# Mutations at the interface of a minibinder and a SpoIIAA-like protein

A leucine on a helix of the target, the SpoIIAA-like protein from Agitococcus, lay nestled among hydrophobic side chains of the starting minibinder.

Target sequence: MTVTVDFEANQLLVLRGSGILTHEEFTQSKQAVAALLKQHGKLAIMIVIEEDFSQLQELADWHDTELDAFIQQHVTSLAILGSEKWSAAAQLFFLSGLVAFPIKYFPLAHEPLARAWLMP

Starting binder sequence: EERLIRRFRRKLRRILRRHREEEHEEHEEHEEHEHGRHGYYLAAQAVLREFFAYFRPDAFTEEIADRIKQEIREALRAA

Backbone model:
């Protein structure tokens, strides 16, 4: 299992990814996130790209666009933590600057700053 | 770099055309601009997810990412 999804008090979802993210794991994590958003309403999200994260499997699934739309409508802000090599790719992957909520990228060592940014 | 952008643009156009056709075939057609605009962003996301499987993260410099975002914005304007 390369993806974990944790709901924390203070209306925060934390996702951590490591190794190789498979299509099945991505789909399952999206479903878990959507269920939590349905239960708790809009949440801030923190995504942690662990140091040993190495690649994405092909993840396109346009049959699932309604779920993606639901998730995008229920996020208040998104912080992404990772090494510098993932910064541009991760921000593009989540459509930074194109979606309605703010997205910010942080070095892995700066998790406390990311958490503070998410809770203004 | 130019080759990646051309492949992205070509794939984006194909996916957006299919997305437009699927909306037209649906019984409950929605003409709200925000709904249609959301669908196009999601289609662009699907194209990007495919491309990330083919390229390492260091292939996506800030310059390439900005150009890809511009392609998405231009495609949305044309739609």
């Amino acid at each position: 299992m390369t993806v974990t999804v944790d709901f924390e008090a203070n209306q925060l979802l934390v996702l951590r990814g490591s190794g190789i993210l498979t299509h099945e794991e991505f789909t399952q994590s999206k479903q878990a996130v959507a269920a939590l958003l349905k239960q708790h309403g809009k949440l801030a999200i923190m995504i942690v790209i662990e140091e040993d994260f190495s690649q994405l499997q092909e993840l396109a699934d346009w049959h699932d666009t309604e779920l993606d739309a639901f998730i995008q409508q229920h996020v208040t802000s998104l912080a992404i933590l990772g090494s510098e090599k993932w910064s541009a790719a991760a921000q593009l992957f989540f459509l930074s600057g194109l979606v309605a909520f703010p997205i910010k990228y942080f070095p892995l060592a700066h998790e406390p700053l990311a958490r503070a940014w998410l809770m203004p | 770099e130019e080759r990646l952008i051309r492949r992205f643009r070509r794939k984006l156009r194909r996916i957006l055309r299919r997305h437009r056709e699927e909306e037209h075939e649906e019984h409950e057609e929605h003409e709200e601009h925000e709904h249609g605009r959301h669908g196009y962003y999601l289609a662009a996301q699907a194209v990007l997810r495919e491309f990330f499987a083919y390229f390492r993260p260091d292939a996506f410099t800030e310059e390439i990412a900005d150009r890809i975002k511009q392609e998405i914005r231009e495609a949305l304007r044309a739609a």

That leucine, target L92, adjoined a nonpolar patch including W86, A89 and F93, while target T65, D68, Q72 and Q73 formed a more polar edge. All structures and changes in binding were computed, and none was checked by measurement. Each design was made from, and compared with, the current lead, initially the starting binder.

## The polar edge and the L92 patch

H38L/G39I/A46S made the predicted interaction neither stronger nor weaker, so the lead stood. In binder helix 2, position 38 exchanged target Q73 for A69, I39 found no stable partner, and S46 only grazed target W62, against which alanine had packed.

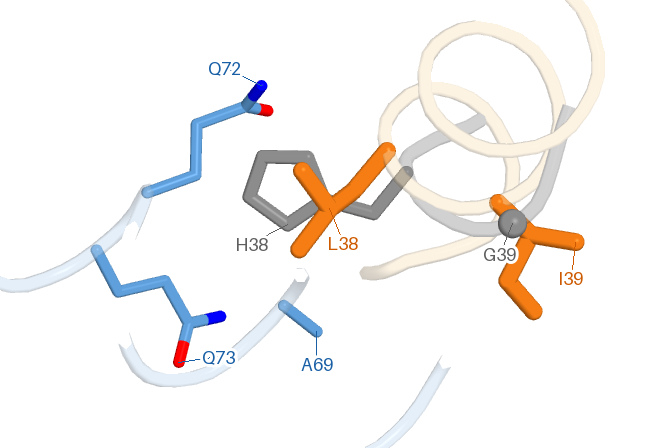
Binder H38L and G39I near target A69, Q72 and Q73, with old side chains gray, new ones orange and target residues blue. These views use one predicted model apiece and draw its polar contacts as dashes; the text counts only contacts that most of the models share.

I68M, in helix 3, left the binder about equally potent in the prediction and was not kept. Methionine packed against target L92 as isoleucine had, suggesting that either nonpolar shape suited it.

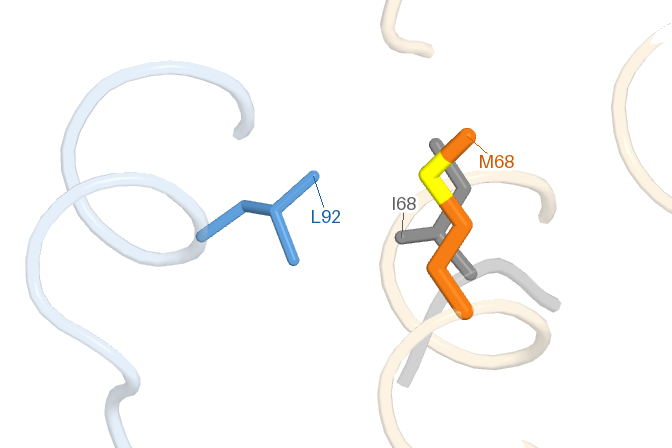
Binder I68M beside target L92.

In the model, R18Y/L42K/L48A appeared to leave the binder worse at binding and was dropped. No reliable pose emerged. Binder R18 had lacked steady contacts, but L42 had rested on target T65, D68 and A69, and L48 on target L92. Losing leucine packing was a plausible cause, though no mutation was isolated.

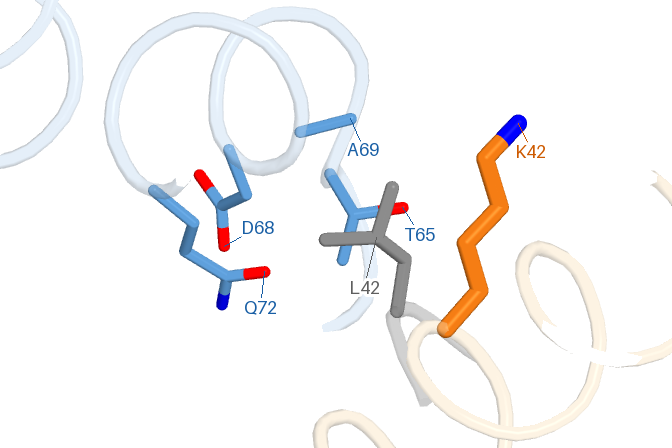
Binder L42K with target T65, D68, A69 and Q72.

With I15R/F52M, the binder was expected to bind more strongly, and this became the current lead. Position 15, in helix 1, had no steady contact before or after. M52, in helix 2, retained target L92 and F93 but traded L56 for A89. The pose shifted, and binder Q45 gained a hydrogen bond to target D68. Flexible methionine may have fitted the patch better than a rigid ring.

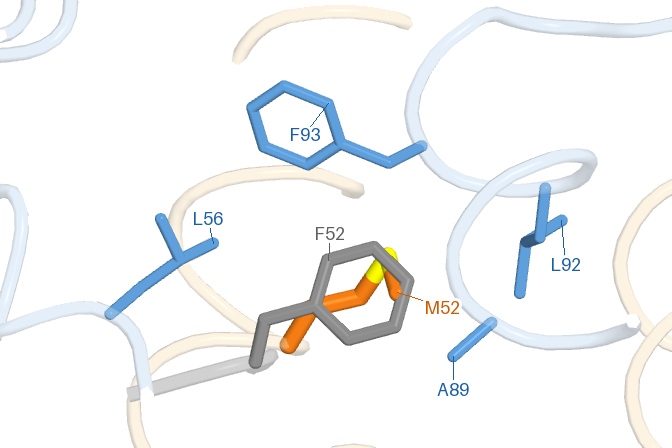
Binder F52M with target L56, A89, L92 and F93.

## Around target W86 and L98

Under G39P/P57D/K69E, predicted affinity fell sharply, and the design, which had no dependable pose, was discarded. Binder P57 had touched target W86, while K69 had lain against target L92 and L98 and hydrogen-bonded to the S96 backbone. Carboxylates probably suited these nonpolar surroundings poorly, and proline at the noncontacting position 39 could have disturbed helix 2.

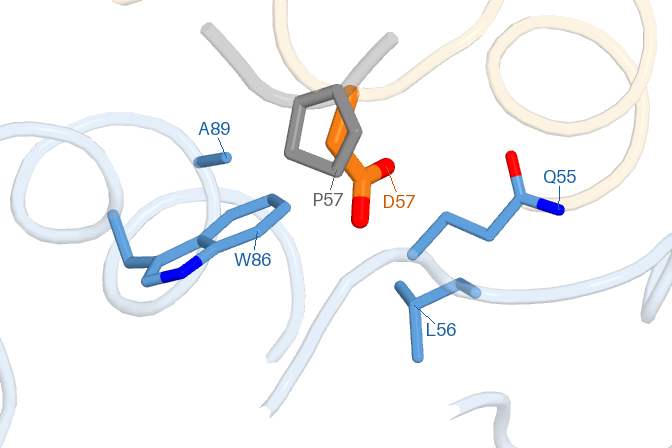
Binder P57D with target Q55, L56, W86 and A89.

Y41L strengthened the predicted interaction and was carried forward. Tyrosine in helix 2 had packed against target L95, whereas leucine reached both L95 and L98, apparently fitting this aliphatic loop better. Binder H38 gained hydrogen bonds to target Q72 and Q73, while Q45 lost its bond to target D68.

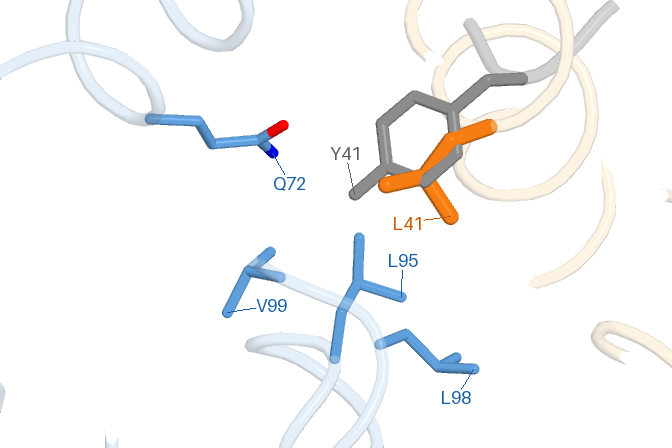
Binder Y41L with target Q72, L95, L98 and V99.

G39I/M52F/K69A rendered the binder far less potent in the prediction and was rejected. Binder I39 remained without steady contact, and F52 touched the same residues as methionine. A69 in the binder, however, barely reached target L92 and L98 and lost the S96 hydrogen bond, so shortening the lysine may have contributed.

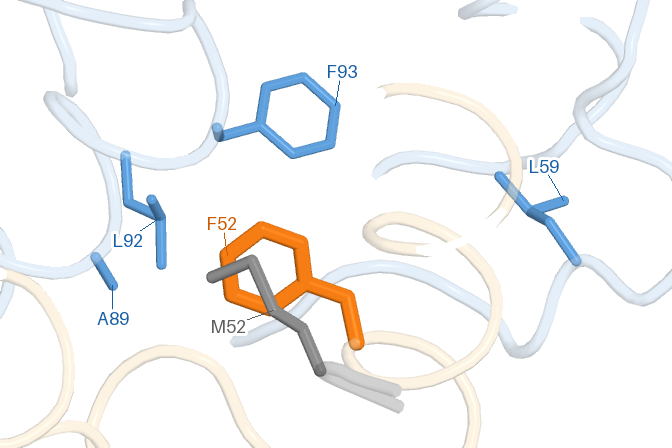
Binder M52F with target L59, A89, L92 and F93.

## Along binder helix 2 and the following loop

H38L/M52F appeared to leave the modelled binder worse at binding and was not retained. L38 still packed against target A69 and Q73 but could not form histidine's hydrogen bonds to Q72 and Q73. F52 added target L56 to its partners. Either mutation could have been responsible.

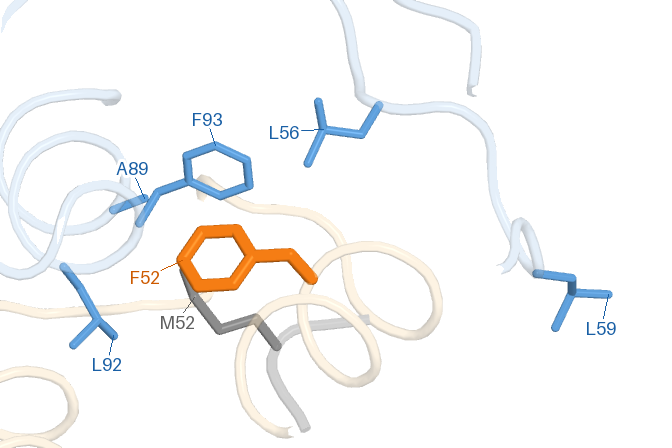
Binder M52F with target L56, L59, A89, L92 and F93.

Given L42E/E50D/K69R, the binder was expected to bind about as strongly, and the lead was unchanged. E42 retained only target A69, D50 settled against target H63, which glutamate had grazed, and R69 kept only target L98. New packing by binder Q45 on target T65 and binder A53 on target W62 may have offset the losses.

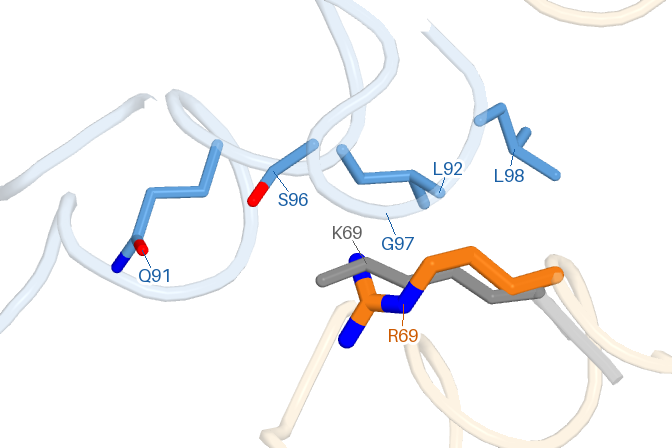
Binder K69R with target Q91, L92, S96, G97 and L98.

Under H38L/A43L/P57F, computed affinity rose, giving a new lead. L38 gave up histidine's hydrogen bonds and barely met target Q72 and Q73, while L43 newly brushed target T65. Where the loop proline had touched only target W86, F57 packed against target F53, L56, W86, A89, A90 and F93. Binder R49 also gained a hydrogen bond to the target F93 backbone. Filling a hydrophobic pocket with the ring was the likeliest explanation, although P57F was never tried alone.

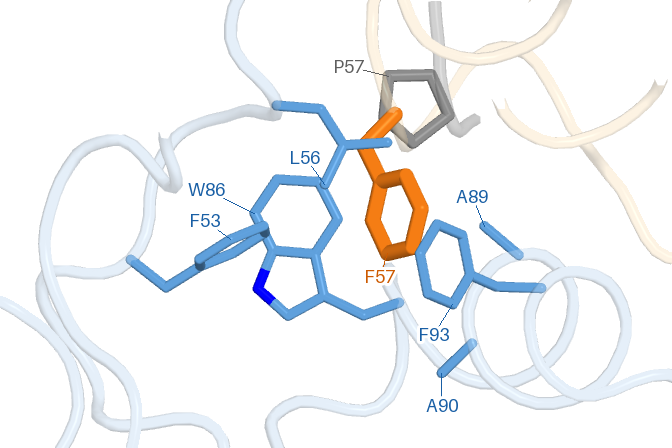
Binder P57F with target F53, L56, W86, A89, A90 and F93.

D58E weakened the predicted interaction and was set aside. Both acids packed against target W86, but the backbone hydrogen bond between binder F60 and target A89 disappeared. The longer side chain may have unsettled the binder's loop.

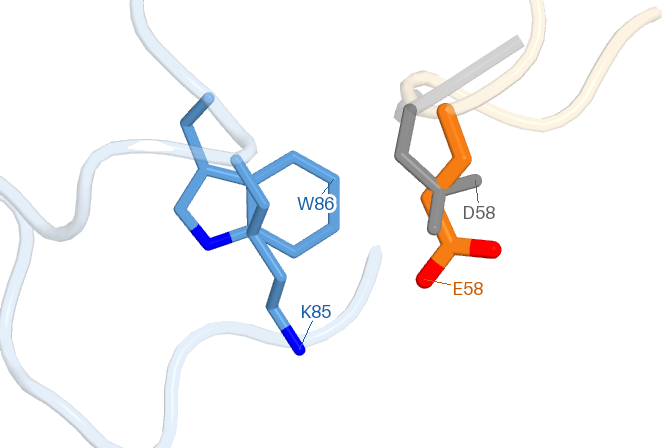
Binder D58E with target K85 and W86.

## The flanks of the hydrophobic patch

L42A/A65S left predicted potency roughly equal and was not adopted. Binder A42 kept target T65 and A69 but lost D68, and S65 touched target L92 as alanine had. Binder R49 lost its salt bridge to target D68, with no evident net cost.

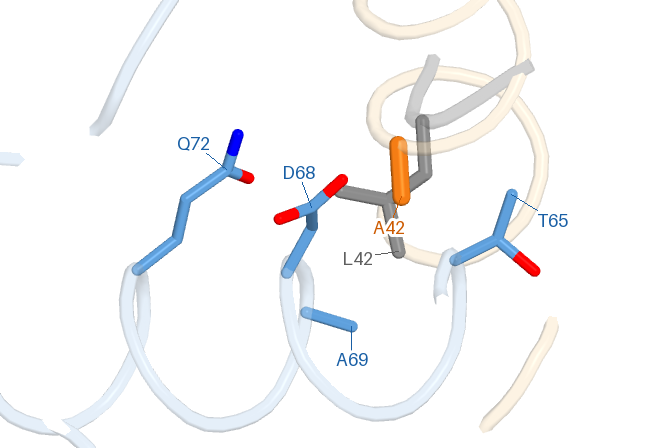
Binder L42A with target T65, D68, A69 and Q72.

A65S alone appeared to leave the modelled binder no better or worse, so the lead stayed. This helix 3 position still met target L92, which evidently tolerated a small hydroxyl-bearing neighbor.

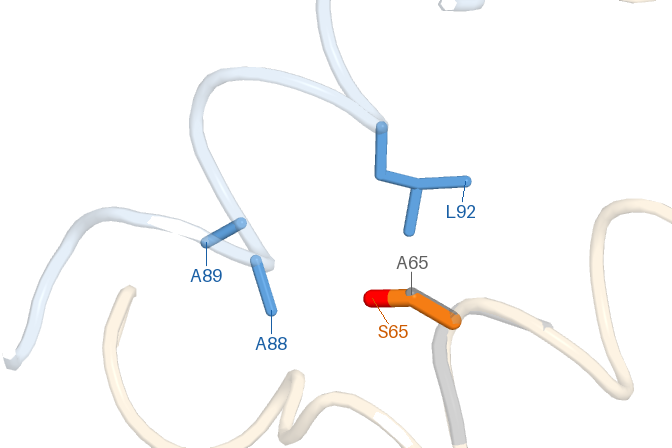
Binder A65S with target A88, A89 and L92.

With K11R/M52F, the binder was expected to bind less strongly, and neither mutation was kept. Position 11 made no steady contact in either form. F52 added target L56, but binder R49 lost its hydrogen bond to target F93, and binder A46 and A53 left target H63 and W62, respectively. The ring may have displaced helix 2.

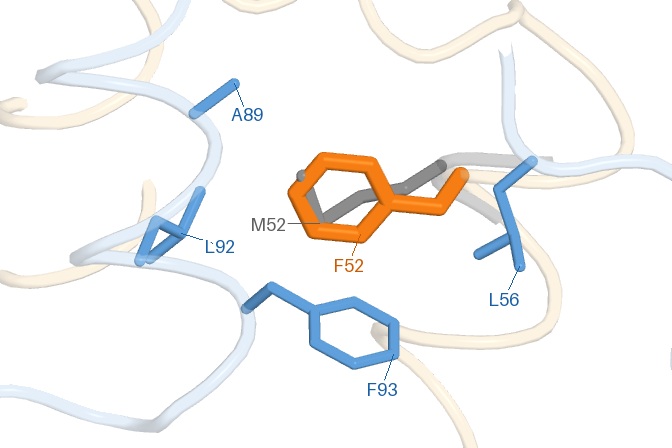
Binder M52F with target L56, A89, L92 and F93.

Under G39I/M52F, predicted affinity declined, and the lead was retained. Position 39 again made no steady contact, and F52 again reached target L56, while binder R49 lost both its packing and its hydrogen bond with target F93. This recurring pattern implicated the phenylalanine, despite its added contact.

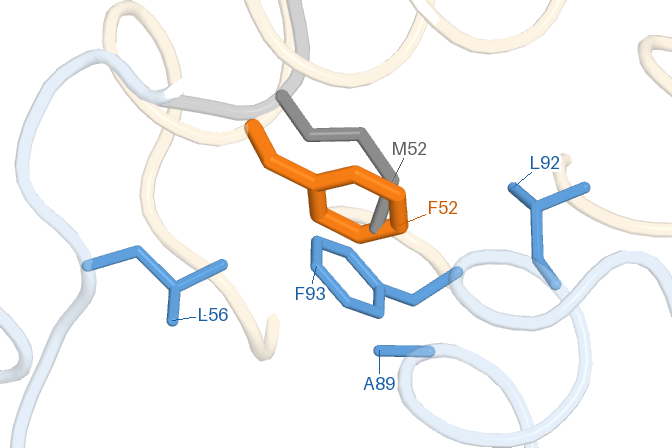
Binder M52F against target L56, A89, L92 and F93.

L42A/D58E/A78R made the computed interaction weaker and was dropped. Binder A42 and E58 kept their predecessors' partners, and position 78, in helix 3, remained without steady contact. The salt bridge from binder R49 to target D68 was lost, as it had been without penalty under L42A/A65S. D58E, unfavorable alone, was the likelier cause.

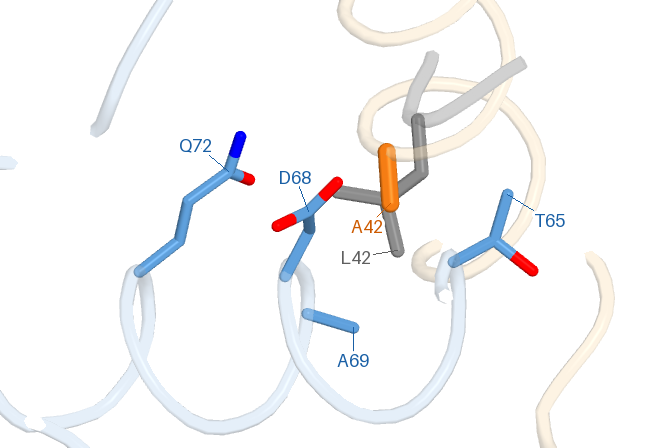
Binder L42A beside target T65, D68, A69 and Q72.

E32S/M52F/K69A rendered the binder less potent in the prediction and was rejected. Loop position 32 had no steady contact either way, and F52 added target L56. Binder A69 lost target L98 and the S96 hydrogen bond and hardly touched L92. Hydrogen bonds from binder R49 and F60 to the target backbone also vanished, so the cost may have been shared.

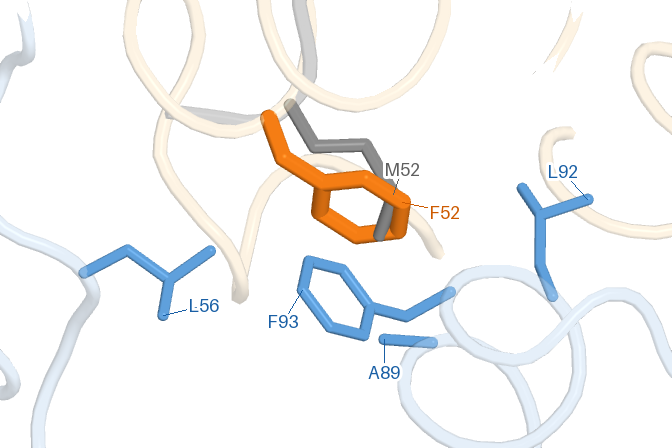
Binder M52F near target L56, A89, L92 and F93.

## The overall interface

The best design carried I15R/H38L/Y41L/A43L/F52M/P57F. It was predicted to bind far better than the starting binder, with a confidently modelled interface.

Final binder sequence: EERLIRRFRRKLRRRLRRHREEEHEEHEEHEEHEHGRLGYLLLAQAVLREFMAYFRFDAFTEEIADRIKQEIREALRAA

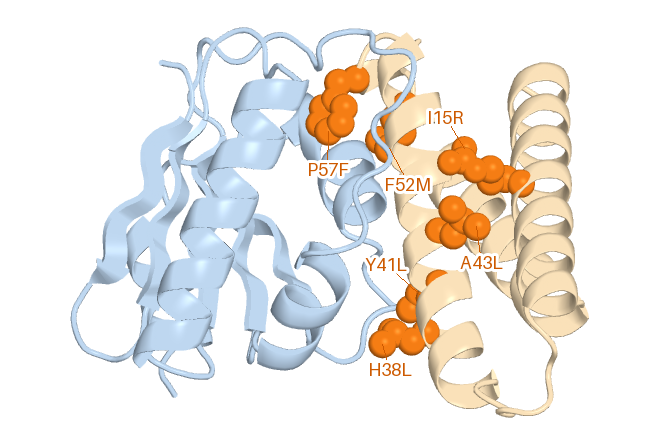
The final complex, with the target pale blue, the binder pale orange and side chains that differ from the start as orange spheres.

The predictions favored well-fitted hydrophobic side chains: an aromatic ring at binder 57 in the pocket beside target W86, methionine at 52 against target A89, L92 and F93, and leucine at 41 by target L95. Binder L48, F60 and I68 further enclosed target L92, and I72 and R73 covered target L98. Binder R49 paired with target D68 and the F93 backbone. The models also favored aspartate at 58 and a long basic residue at 69, while tolerating serine at 65, methionine at 68, and alanine or glutamate at 42 in the combinations tried.

The predictions argued against glutamate at binder 58 and, from combined mutations only, against phenylalanine at 52, aspartate at 57, and alanine or glutamate at 69.